The target was a YafQ family toxin of a type II toxin-antitoxin system from Desulfovibrionaceae: MRFQFTRRFEQSFKKAHKRGKDIGKLEHIMDCIIQGQPLPPRCRDHLLEGNFKGVRECHVEPDWLLLYFQDADRIVFVDTGTHADLFR

The starting design was a 71-residue minibinder: DAEEELKRLADKAKKMDLSKDEKEELKDIAEFEMFNLRLAIKYNKSREEVEEIKKEGIKKLEEFIAKKKAQ

Here is the predicted structure of the unmutated complex.
Amino acid sequence: MRFQFTRRFEQSFKKAHKRGKDIGKLEHIMDCIIQGQPLPPRCRDHLLEGNFKGVRECHVEPDWLLLYFQDADRIVFVDTGTHADLFR
Amino acid sequence: DAEEELKRLADKAKKMDLSKDEKEELKDIAEFEMFNLRLAIKYNKSREEVEEIKKEGIKKLEEFIAKKKAQ
């Protein structure tokens, strides 16, 4: 499956890395998404409500989220971070 | 290869007289660029796409270096 990153994802990735987060955990979840493999139930993968058509949220850790968009053609990794980072 | 070129530039920048915060910024920039390149190779992105990722990563590291030299 084709994929890309937003500039916002890049900035938030660097923030997560600066915070000492385990990038390998993030990569593993992204691998599942790119390969079309089901995410572990603990990731609680779901569509966001409201105004973000097609954007999904999943949990790399309980308070480390990954936001991504997926349609038939591609995956866009939109953002990552804590709930406070993403929704405040 | 592309990963080696990016790593050489990052290593060259580490030898500069950098503050602790600047060294951390360099590590964060390099980590994302290496991650991006690693995924592009893993998932068989085209040669053109991999080359573009490399060029952009080098540009970001060079901009960091130029910013420090402008002091």
């Amino acid at each position: 499956m084709r994929f890309q990153f937003t500039r916002r994802f890049e900035q938030s990735f660097k923030k997560a890395h600066k915070r000492g987060k385990d990038i390998g955990k993030l990569e593993h979840i992204m691998d599942c998404i790119i390969q079309g493999q089901p995410l572990p139930p603990r990731c609680r993968d779901h569509l966001l409500e409201g105004n973000f058509k097609g954007v999904r949220e999943c949990h790399v850790e309980p308070d480390w989220l990954l936001l991504y968009f997926q349609d038939a053609d591609r995956i866009v990794f939109v953002d990552t971070g804590t709930h406070a980072d993403l929704f405040r | 290869d592309a990963e080696e070129e990016l790593k050489r530039l990052a290593d060259k920048a580490k030898k500069m007289d950098l503050s602790k915060d600047e060294k951390e910024e360099l590590k964060d920039i390099a980590e994302f660029e290496m991650f991006n390149l690693r995924l592009a190779i893993k998932y068989n992105k085209s040669r053109e796409e991999v080359e573009e990722i490399k060029k952009e990563g080098i540009k970001k590291l060079e901009e960091f270096i130029a910013k420090k030299k402008a002091q």

The site lay across two helical stretches of the target and a neighbouring strand. Target F3, F5, F9, F13, I23, M30 and I34 formed a hydrophobic surface, bordered by K14, H17 and K18 on one side and the acidic E27 and D31 on another, with E10 and R2 at the margins. The binder laid its second helix along this surface, followed by a short loop and a third helix. All structures and changes in binding described here were computational predictions, not experimental observations.

In each round, substitutions were made in the incumbent, the best design so far, and the result was compared with it.

Round 1 introduced E33K+K45E, and predicted binding was much weaker. Binder E33 had sat near the like-charged target E10. Lysine turned that into a salt bridge, but binder K60 lost its own bridge to E10, so one partner merely replaced another. In the loop, binder K45 had packed against target F3 and hydrogen-bonded to its backbone, whereas glutamate only grazed it. Losing that hold on the strand was the likelier cost. The starting design remained the incumbent.

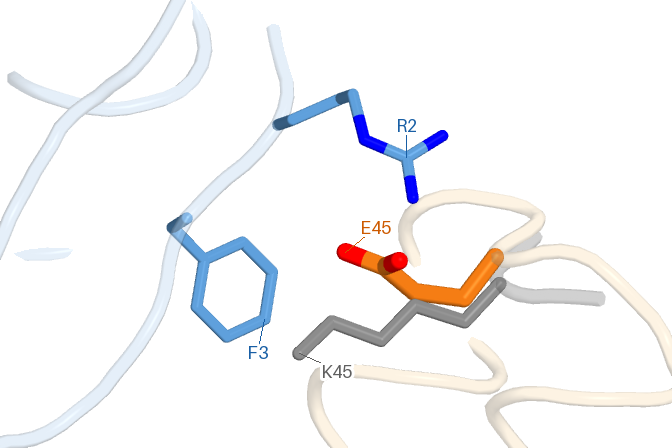
K45E beside target R2 and F3, with the old side chain in gray, the new one in orange and target residues in blue. The close-ups each come from a single predicted structure, whose polar contacts are dashed; the description keeps to bonds found in a majority of the models.

With D28E+F35L in round 2, predicted binding was reduced. Binder F35, in the middle of helix 2, had reached target F5, F13, I23, E27 and M30, while leucine reached only F13 and E27. Glutamate at binder position 28 kept the hydrogen bond to target H17 and added packing against it. The smaller leucine probably left the hydrophobic surface underfilled, and neither substitution was kept.

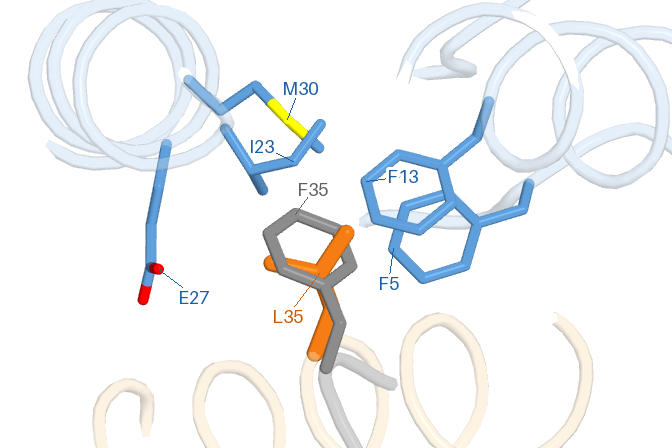
F35L with target F5, F13, I23, E27 and M30.

Round 3 tried K42R+Y43H, which improved predicted binding. Near the end of helix 2, arginine preserved the salt bridges to target E27 and D31 and also packed against D31, as suits a broad, flat guanidinium group. Histidine retained the tyrosine's packing on target F3, D31, I34 and Q35 and its hydrogen bond to D31, though not the one to Q35. The gain could not be assigned to either alone. Both entered the incumbent.

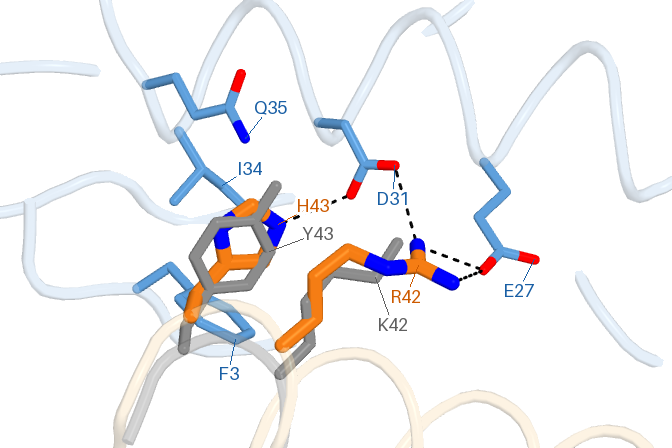
Y43H and K42R with target F3, E27, D31, I34 and Q35.

Predicted binding was weaker for I29Q+N36Y+L39E in round 4. Glutamine at binder position 29 added hydrogen bonds to target E10 and K14, and tyrosine at 36 packed on target F5 much as asparagine had. Binder L39, however, had rested on target F3, F5 and E27. Glutamate kept only F3 and brought negative charge close to target E27 and D31, which plausibly outweighed the new hydrogen bonds. The set was discarded.

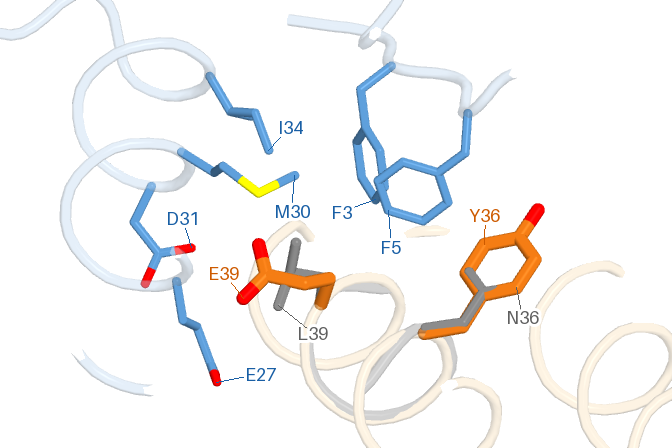
L39E and N36Y with target F3, F5, E27, M30, D31 and I34.

Round 5, E33D+L39V, reduced predicted binding. Aspartate left the like-charge pairing with target E10 in place. Valine was hydrophobic but shorter than leucine and no longer reached target F5, suggesting that position 39 needed length as well as nonpolar character. Binder D28 also traded its hydrogen bond to target H17 for a salt bridge with K18. The incumbent stood.

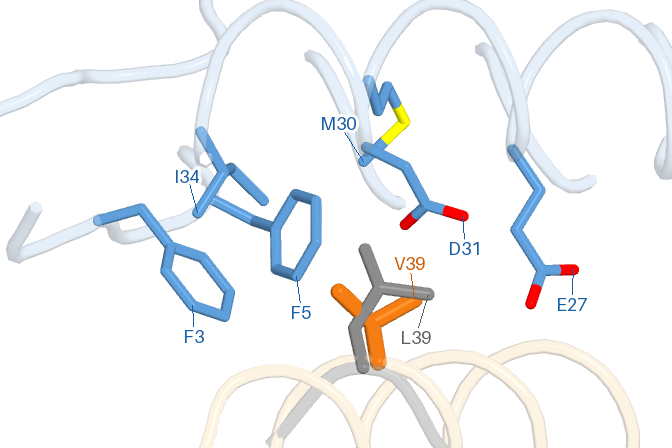
L39V with target F3, F5, E27, M30, D31 and I34.

In round 6, E31V+R42F gave weaker predicted binding. Valine packed on target F13 and H17 just as binder E31 had. Phenylalanine at 42 still lay against target D31, but an uncharged ring could form neither of the arginine's salt bridges. Leaving target E27 and D31 without that positive partner was a reasonable explanation, and the pair was dropped.

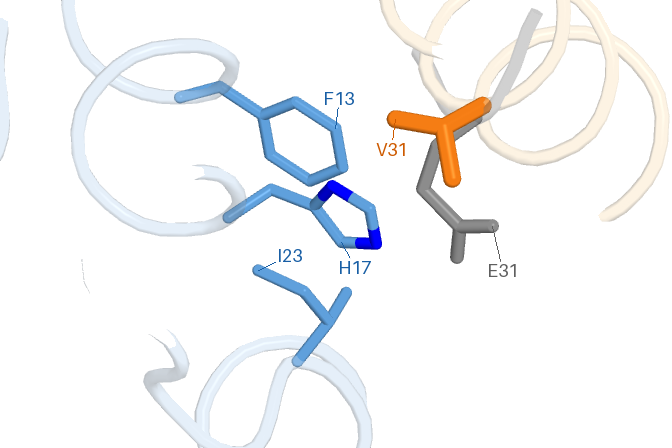
E31V with target F13, H17 and I23.

E24D+E31L+R42K followed in round 7, and predicted binding was reduced. Lysine kept both salt bridges at position 42, and leucine kept the packing on target F13 and H17. Aspartate at 24 lost a marginal contact with target K18, while binder D28 gained a bridge to K18 but gave up packing there and its hydrogen bond to H17. These small shifts did not clearly explain the result. Nothing was carried forward.

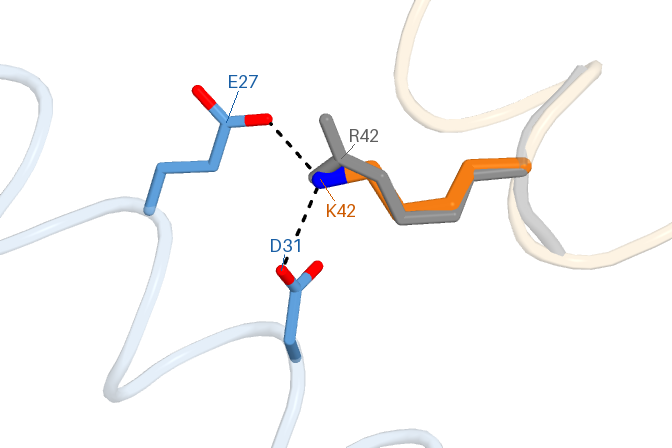
R42K with target E27 and D31.

Round 8 combined L39I+R42Q, and predicted binding was far weaker. The variant could not be placed reliably on the target, so its contacts were unknown. Glutamine removed the charge that had paired with target E27 and D31, and isoleucine branches closer to the backbone than the leucine that had fitted against target F3 and F5. Either or both could have mattered. The incumbent was retained.

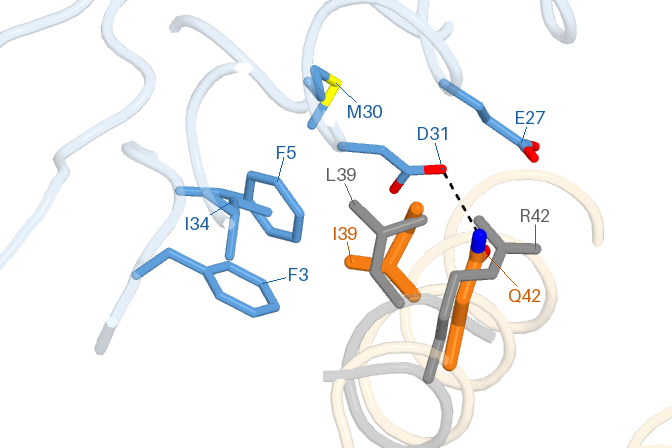
L39I and R42Q with target F3, F5, E27, M30, D31 and I34.

For L39A+K45F in round 9, predicted binding was greatly reduced. Alanine touched target F3 but lost F5 and E27. Phenylalanine in the loop packed on target R2 and F3, yet the hydrogen bond to the F3 backbone disappeared. Binder F35 picked up target F9 and L26, but this extra packing apparently could not offset two loosened contacts with the strand. Both substitutions were set aside.

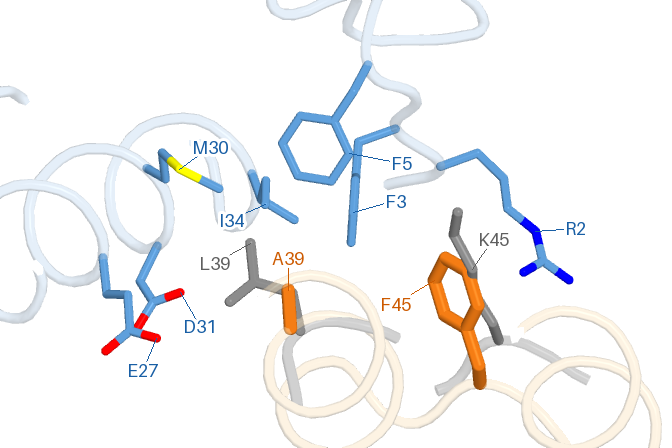
L39A and K45F with target R2, F3, F5, E27, M30, D31 and I34.

Round 10 tested D28G+E33P and left predicted binding essentially unchanged. Glycine gave up the hydrogen bond to target H17 and nearly all packing on K14 and K18, while proline removed the negative charge near target E10. Both residues usually destabilize helices, so the tolerance was notable. Either those contacts contributed little, or a loss and a gain cancelled. With no advantage, the variant did not replace the incumbent.

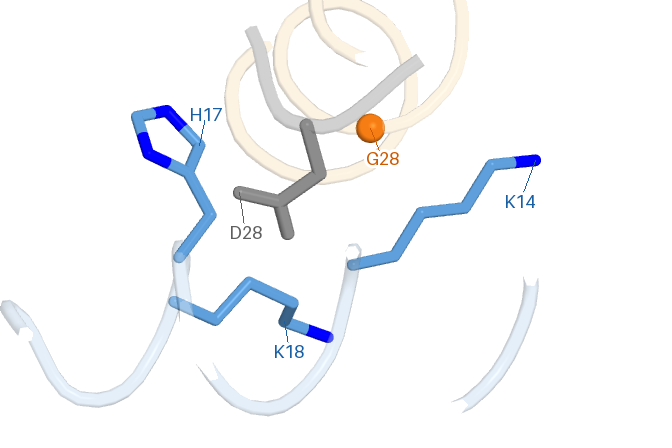
D28G with target K14, H17 and K18.

N36L+K45T, in round 11, made predicted binding much weaker. Leucine packed on target F5 as asparagine had, but threonine hardly met target F3 and lacked the backbone hydrogen bond. Binder D28 and E31 also lost some contacts at the other end of the site. As in rounds 1 and 9, replacing binder K45 accompanied a large loss, which implicated its hold on the strand without isolating it. The pair was rejected.

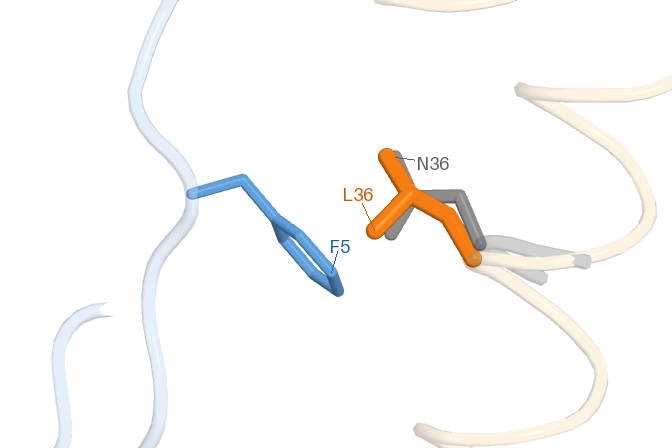
N36L with target F5.

Round 12 brought E33F+N36H, with reduced predicted binding. Phenylalanine removed the like charge near target E10 but found no lasting contact of its own. Histidine stayed on target F5, and binder L39 lost touch with target E27. The contacts offered no clear cause, although easing the repulsion at position 33 had again brought no net benefit. The incumbent stayed.

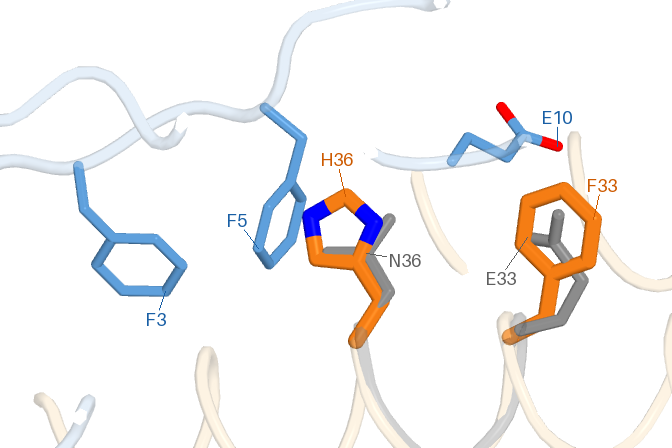
N36H and E33F with target F3, F5 and E10.

Predicted binding was far weaker with F32K+N36D in round 13, and no trustworthy arrangement of the complex emerged. Binder F32 had nestled among target F5, F9, E10 and F13, and N36 had also rested on F5. Putting two charged groups against a largely aromatic surface would be expected to cost both packing and hydration. Neither was adopted.

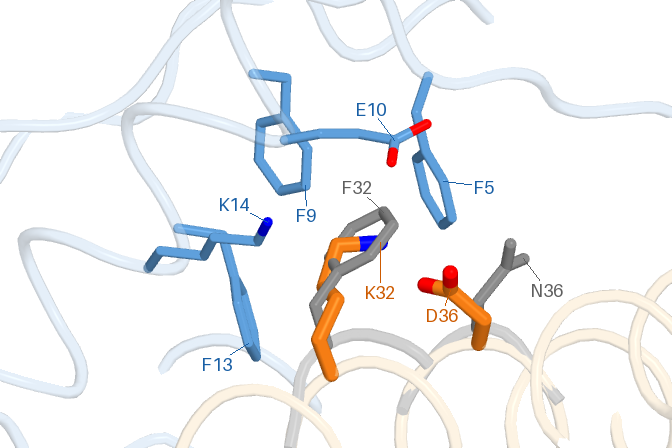
F32K and N36D with target F5, F9, E10, F13 and K14.

In round 14, E31L+F32H greatly reduced predicted binding, and the binder's position was again uncertain. Leucine at 31 had been compatible with a defined complex in round 7, so suspicion fell on binder position 32. Histidine is aromatic but smaller and more polar than phenylalanine, and was probably a poor partner for target F5, F9 and F13. The incumbent was kept.

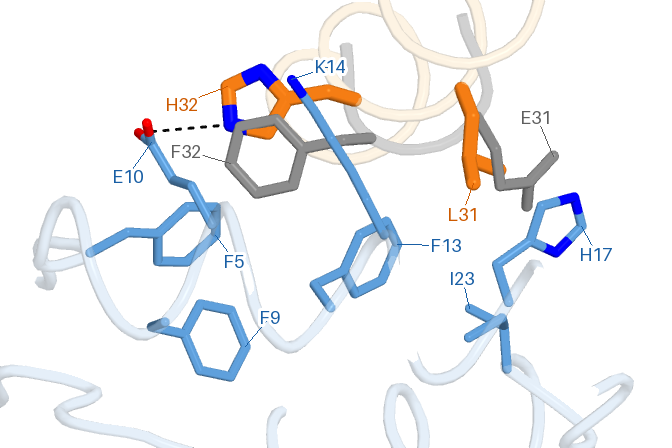
F32H and E31L with target F5, F9, E10, F13, K14, H17 and I23.

Round 15 made E24Q+E31A+N44Y, and predicted binding was stronger. Glutamine packed on target K18, which binder E24 had only brushed. Alanine kept contact with target H17 but lost F13, and tyrosine in the loop, like asparagine, had no persistent target contact. The contacts explained little. Alanine's preference for helices might have helped, as might its small size, since valine and leucine at 31 had appeared only in losing variants. All three joined the incumbent.

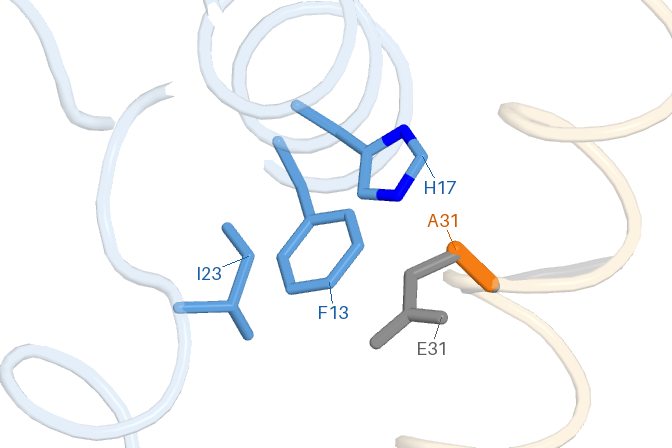
E31A with target F13, H17 and I23.

With D28N+A40L in round 16, predicted binding was much weaker. Asparagine kept the hydrogen bond to target H17 and packing on K14 but lost K18. Leucine at 40, despite its bulk, skimmed target F3 just as alanine had. Since glycine had been tolerated at 28, crowding by the leucine was a possibility, but the contacts did not account for so large a drop. Both were discarded.

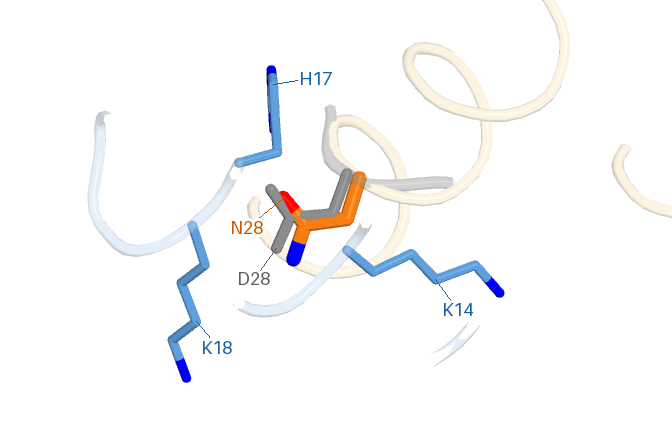
D28N with target K14, H17 and K18.

Round 17 paired K27S+E49D and improved predicted binding. Serine at binder position 27, like lysine, made only glancing contact with target H17, but it removed a positive charge near the basic edge of the site. In helix 3, aspartate formed a salt bridge with target R2, where glutamate had held no stable contact. Binder Y44 also packed on R2, and F32 on target K14, while a few packing contacts elsewhere lapsed. Either substitution could have contributed, and both were kept.

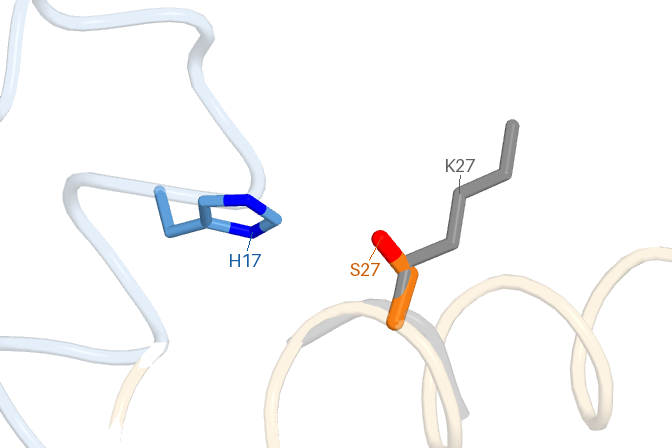
K27S with target H17.

That design was the best overall. It carried E24Q+K27S+E31A+K42R+Y43H+N44Y+E49D, its interface was modelled with confidence, and its predicted binding was far stronger than at the start.

Its sequence was: DAEEELKRLADKAKKMDLSKDEKQELSDIAAFEMFNLRLAIRHYKSREDVEEIKKEGIKKLEEFIAKKKAQ

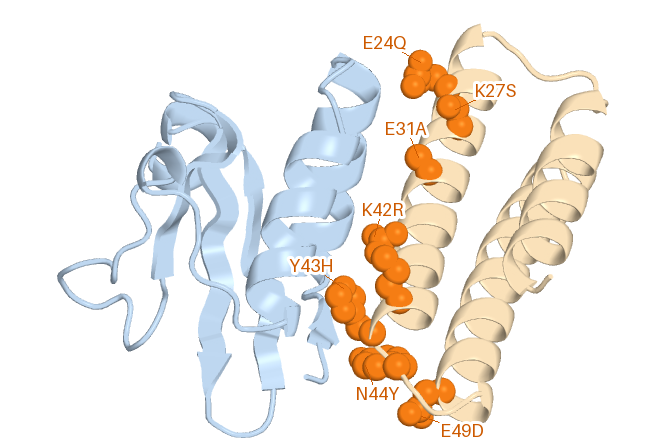
The whole final complex, with the target in pale blue, the binder in pale orange and side chains that differ from the start as orange spheres.

Because substitutions always came in groups, the lessons for single positions remained inferences. The predictions favored a hydrophobic core on helix 2, with phenylalanines at binder positions 32 and 35 covering target F5, F9, F13, I23 and M30, and leucine at 39 on target F3 and F5. Beside it they favored positive charge facing target E27 and D31, supplied by binder R38 and R42, with H43 hydrogen-bonded to D31.

They also favored a hold on the target's strand. Every variant replacing binder K45 did badly, although in the best design it was Y44 that bonded to the F3 backbone, with D49 paired to target R2. At the opposite end, small residues at binder 27 and 31 and glutamine at 24 suited the edge around target H17 and K18.

The predictions disfavored smaller or more polar residues at 32 and 35, shortened, beta-branched or acidic ones at 39, and neutral ones at 42. Replacing N36 or relieving the like charge at 33 never brought a predicted gain.